Designing a nanobody against a bacterial azoreductase

The site on this NAD(P)H azoreductase from Mycolicibacterium smegmatis poses a mixed chemical problem. Acidic side chains, which are costly to bury without a polar partner, lie beside a glycine-rich stretch that offers little but backbone. A binder has to accommodate both. The binding effects described here, like the structures behind them, are computed predictions and have not been measured.

Target sequence: MESALQWVSLRPSAFVSNFLGMWAPQLQAGDVVAGPYATASMAPIAEHDIAAVAAHALLTDDLVGQKVPLTGPQALTNADLVDIIGGVLGRPLRYQEIPAVAVRQRFIALGFPAAFADAYIQLLAATVDKPALVTHDVEKILGRPATTFAEAVSTHRDLFAKH

Starting nanobody: EVQLVESGGGLVQAGGSLRLSCAASGFTFSDSNFYWYRQAPGKEREWVAAIIRGGIISYADSVKGRFTISRDNSKNTVYLQMNSLKPEDTAVYYCNVFIRLSDGGKDAYWGQGTQVTVSS

Residues are numbered sequentially along each chain, without an antibody numbering scheme. In the starting model, the binder's Tyr35, Tyr37 and Phe98 cover the target's glycine-rich stretch around Gly87. The binder's Arg53 and Lys106 reach the acidic patch formed by Asp80 and Asp83, and its Lys64 pairs with Glu151. Every mutation is in the binder, and each mutant is made from and compared with the best design so far.

1. Q: What happens when Y35R, S58A, F98Y and D107N are combined?

A: The mutant scores far below the starting design and is dropped. Originally, Tyr35 in CDR1 and Phe98 in CDR3 lie against the target's glycine-rich stretch, Ser58 in CDR2 hydrogen-bonds to the target's Thr148, and Asp107 in CDR3 grazes its Pro92. The mutant has no reliable docked model, so its contacts are unknown and no single mutation can be blamed.

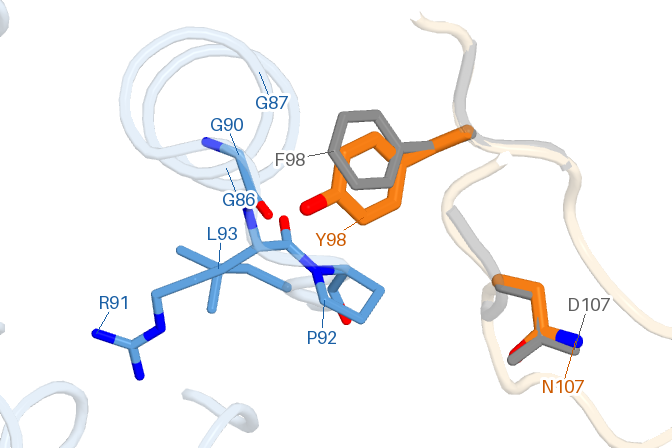
F98Y and D107N are overlaid on the earlier pose near the target's Gly86, Gly87 and Gly90 to Leu93, with old side chains gray, new ones orange and target residues blue. Throughout, dashed lines are the polar contacts of just the one model drawn; the description keeps to bonds found in a majority of the models.

2. Q: How does K106L in CDR3 fare?

A: It scores far below the starting design. Lys106 forms a salt bridge with the target's Asp83, rests on Pro92 and hydrogen-bonds to the backbone of Leu93. Leucine's side chain can make neither polar interaction, which may explain why the mutant cannot be placed with confidence.

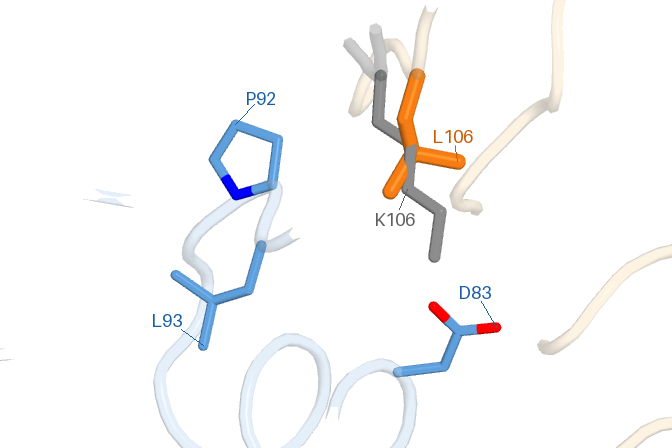
K106L is shown with the target's Asp83, Pro92 and Leu93.

3. Q: What do Y35R, Y59D, G105R and A108G do together?

A: They score far below the starting design. Tyr59 in CDR2 only brushes the target's Glu151, Gly105 in CDR3 brushes its Arg94, and Ala108 makes no lasting contact. No dependable pose emerges. Suspicion falls on the loss of Tyr35 from the target's Gly87, shared with the first mutant, although setting like charges near Glu151 and Arg94 could also hurt.

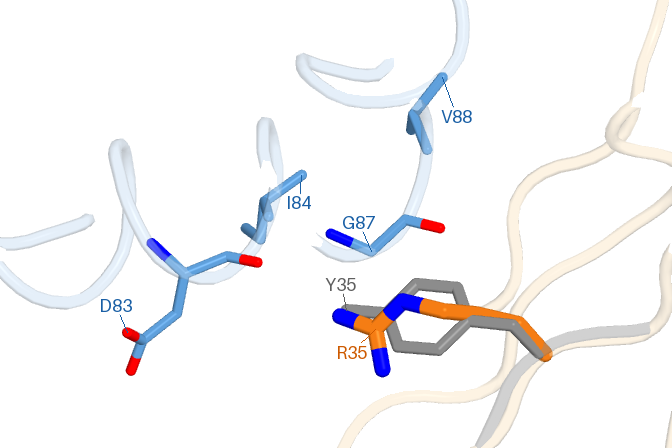
Y35R is overlaid on the earlier pose beside the target's Asp83, Ile84, Gly87 and Val88.

4. Q: What is the effect of F98R?

A: This mutant scores about level with the starting design and is not kept. Phe98 spreads over the target's Gly86, Gly87 and Gly90 to Pro92. Arg98 still covers Gly86 and Gly87, and adds a salt bridge to Asp83 and hydrogen bonds to the backbone of Asp83, Arg91 and Leu93. The binder's Lys106 now leans on Asp83 but loses its bond to Leu93. Gains and losses appear to cancel.

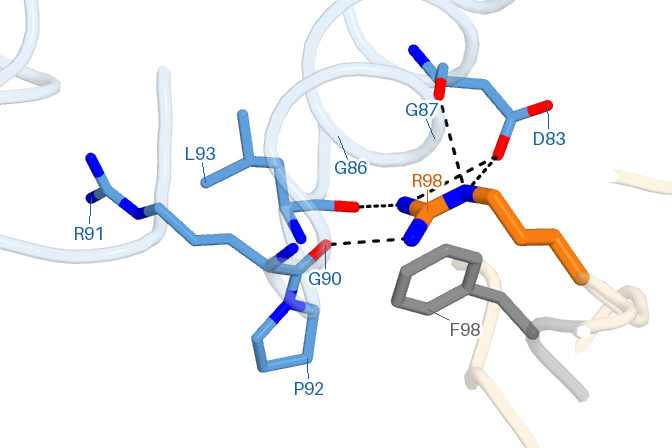
F98R is shown with the target's Asp83, Gly86, Gly87 and Gly90 to Leu93.

5. Q: What follows from G104H in CDR3?

A: The score is essentially unchanged, and the starting design stays. Glycine and histidine alike only skim the target's Arg94, so this position seems to have room to spare. The binder's Lys106 again lets go of the target's Leu93 backbone, suggesting that this bond is dispensable.

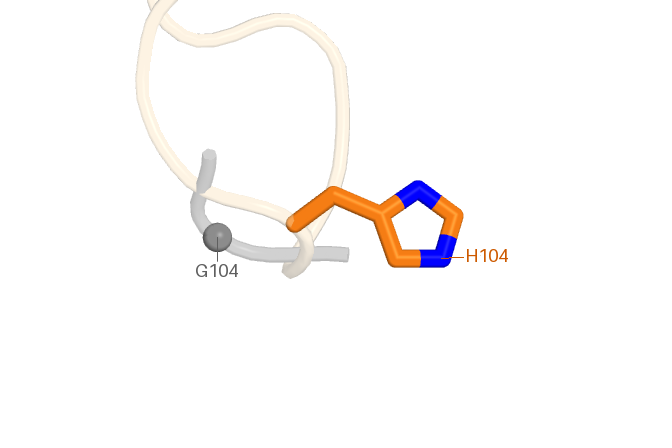
G104H is shown, with no target residue close enough to draw.

6. Q: How does R100K in CDR3 compare?

A: It scores on a par with the starting design and is set aside. Arg100 has only a glancing contact with the target's Asp83, and Lys100 has no steady one. The charge is preserved, and in this loop there is apparently little to lose.

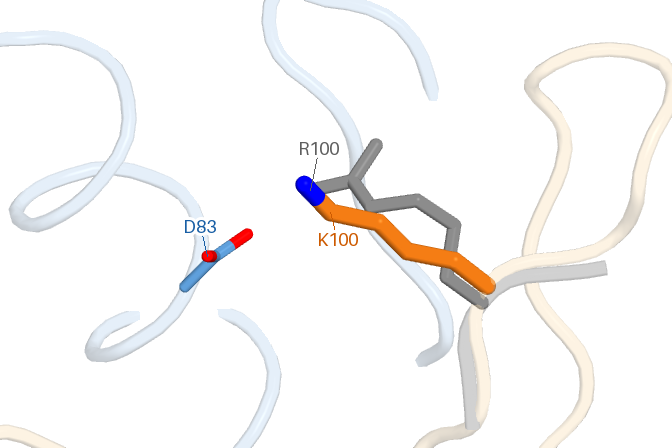
R100K is shown with the target's Asp83.

7. Q: What does S58A do alone?

A: The score hardly moves, so Ser58 stays. Serine hydrogen-bonds to the target's Thr148 and sits against Glu151, whereas alanine just grazes Thr148 and Ala150. The hydrogen bond seems to be worth little, perhaps because water can replace it. This mutation alone therefore does not account for the first mutant's result.

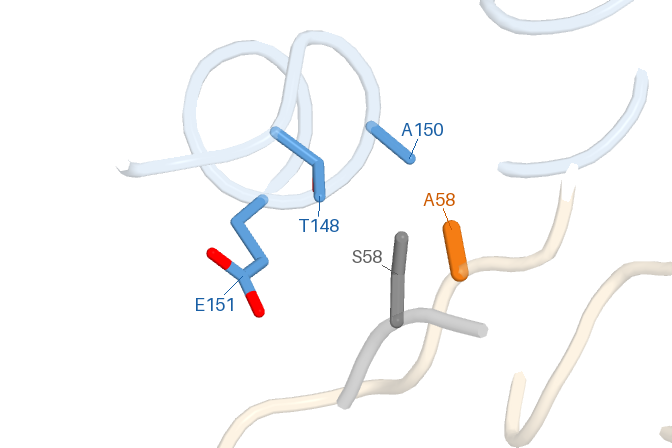
S58A is shown with the target's Thr148, Ala150 and Glu151.

8. Q: How does the design respond to I52T in CDR2?

A: It scores below the starting design. Ile52 lightly touches the target's Ile84, while the smaller, more polar threonine lightly touches Gln74 instead. Losing a hydrophobic pairing may be the cost, though such faint contacts are only a partial explanation.

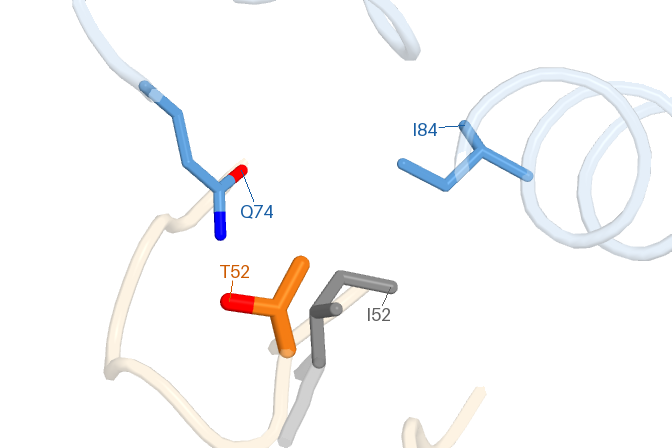
I52T is shown with the target's Gln74 and Ile84.

9. Q: Where does Y35K leave the design?

A: It scores far below the starting design. Tyr35 lies on the target's Gly87, and with lysine there the model finds no trustworthy pose. This isolates position 35. Glycine has no side chain, so a flat ring can settle directly onto the helix backbone, a fit that a flexible, charged chain probably cannot reproduce.

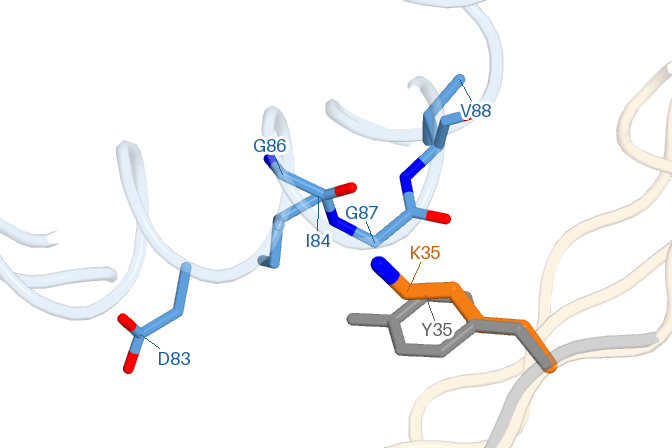
Y35K is overlaid on the earlier pose beside the target's Asp83, Ile84 and Gly86 to Val88.

10. Q: What comes of F98D?

A: The mutant scores far below the starting design. Where Phe98 covers the target's glycine-rich stretch, Asp98 holds no stable contact. The pose shifts, and the binder's Tyr37 loses its hydrogen bond to the backbone of the target's Gly90. Unlike arginine, aspartate is probably too short to cover this surface, and the target's Asp83 may repel it.

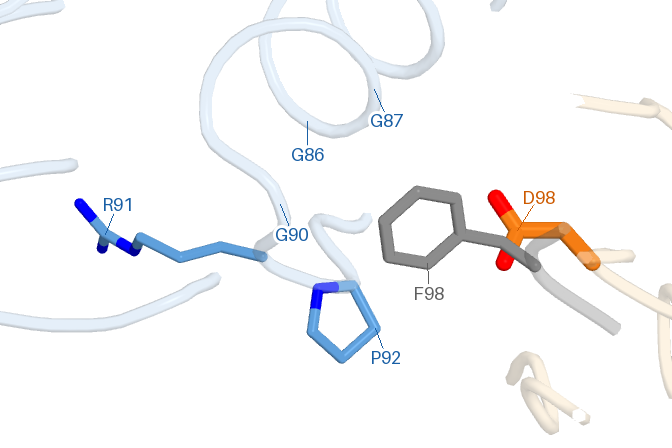
F98D is shown with the target's Gly86, Gly87 and Gly90 to Pro92.

11. Q: How do Y35M, I56F, G104S and D107W perform as a set?

A: Together they score far below the starting design, with no convincing pose. They remove Tyr35 from the target's Gly87, enlarge the CDR2 residue resting on its Gln74, and alter CDR3 positions that skim its Arg94 and Pro92. Methionine is uncharged, so the result is consistent with position 35 needing its ring, but the other mutations could be responsible.

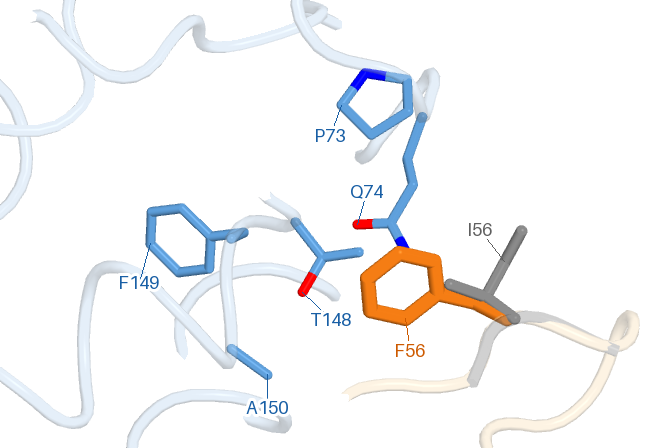
I56F is overlaid on the earlier pose near the target's Pro73, Gln74 and Thr148 to Ala150.

12. Q: What does F34Y in CDR1 bring?

A: It scores above the starting design and becomes the best design so far. Neither phenylalanine nor tyrosine makes steady contact with the target here, so contacts do not explain the gain. The added hydroxyl might influence the nanobody's own structure next to Tyr35.

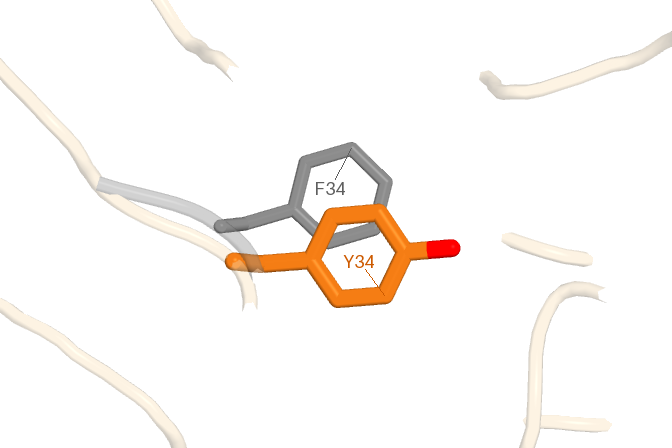
F34Y is shown, with no target residue near enough to draw.

13. Q: What happens when K106W is added?

A: The score falls far below that of the best design so far, and Lys106 is retained. Lysine's contacts with the target's Asp83, Pro92 and Leu93 give way to a complex that cannot be modelled reliably. As with leucine, a bulky hydrophobic side chain seems a poor neighbour for Asp83.

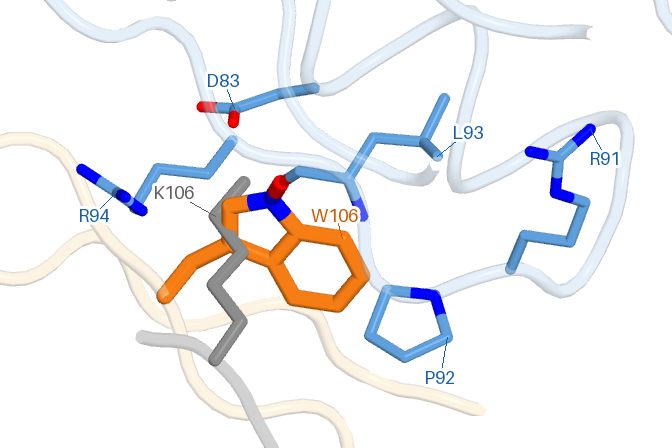
K106W is shown with the target's Asp83 and Arg91 to Arg94.

14. Q: What is the result of combining G55D, F98R, D103N and K106S?

A: This mutant scores above the best design so far, and all its mutations are carried forward with F34Y. Arg98 keeps phenylalanine's hold on the target's Gly86 and Gly87 while adding a salt bridge to Asp83 and a hydrogen bond to the Arg91 backbone. Ser106 replaces lysine's salt bridge with a hydrogen bond to Asp83. Position 103, previously out of contact, now rests on the target's Arg94, while position 55 in CDR2 stays clear of the target. The binder's unchanged Arg100 gains a salt bridge to Asp80 and settles against Ala79 and Asp83.

F98R alone makes little difference, so no single mutation earns the credit. Possibly the small, polar serine leaves room for the arginines to engage the acidic patch.

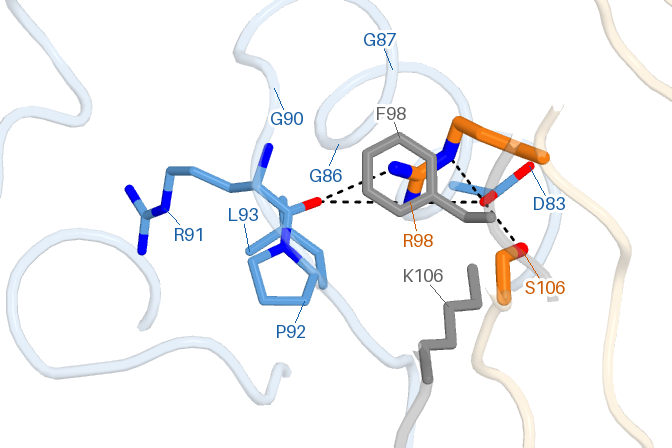
F98R and K106S are shown with the target's Asp83, Gly86, Gly87 and Gly90 to Leu93.

15. Q: What is the effect of I57A in CDR2?

A: It scores above the best design so far and is kept. Isoleucine and alanine both make only marginal contact with the target's Thr148 and Glu151. Elsewhere, the binder's Arg98 gains a hydrogen bond to the backbone of the target's Asp83. A subtle repositioning is possible, but the local contacts do not explain the improvement.

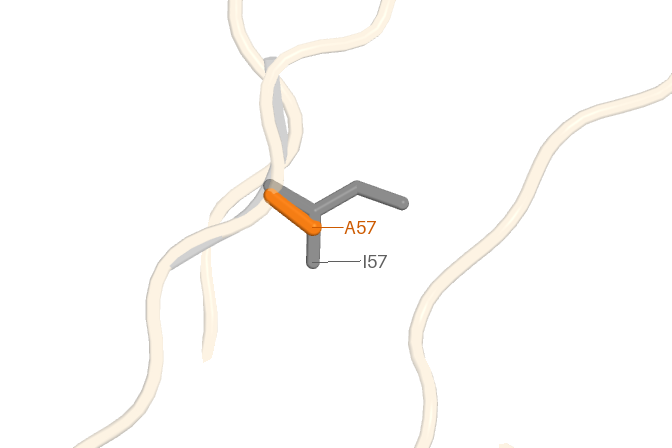
I57A is shown, with no target residue within drawing range.

The overall best design carries F34Y, G55D, I57A, F98R, D103N and K106S. It scores far above the starting design, and its interface is predicted with confidence.

Final nanobody: EVQLVESGGGLVQAGGSLRLSCAASGFTFSDSNYYWYRQAPGKEREWVAAIIRGDIASYADSVKGRFTISRDNSKNTVYLQMNSLKPEDTAVYYCNVRIRLSNGGSDAYWGQGTQVTVSS

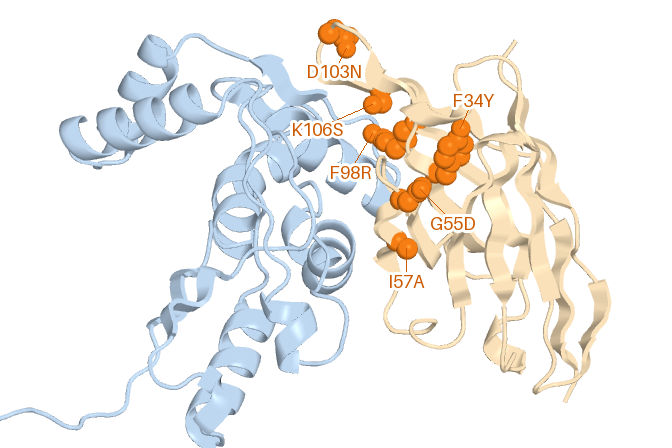
The final complex is shown with the target pale blue, the binder pale orange and the side chains that differ from the start as orange spheres.

What does this target want from a binder? Over its glycine-rich stretch, the predictions favor broad coverage: the ring of Tyr35 on Gly87, Tyr37 hydrogen-bonding to the backbone, and a large side chain at binder position 98, either phenylalanine or arginine. At the target's Asp80 and Asp83, they favor positive charges and hydrogen-bond donors, supplied by the binder's Arg53, Arg98, Arg100, Asn33 and Ser106. Serine at 106 is supported only in combination with other mutations, including F98R.

The model also keeps the binder's Ile52 against the target's Ile84, framework Trp47 against Val88, Ala150 and Ser154, and Lys64 paired with Glu151, although the last two are never varied. Tyr34 and Ala57 are favored despite making little or no contact. The predictions argue against replacing Tyr35 with a flexible chain, putting aspartate at 98, swapping Ile52 for threonine, or placing a bulky hydrophobic residue at 106.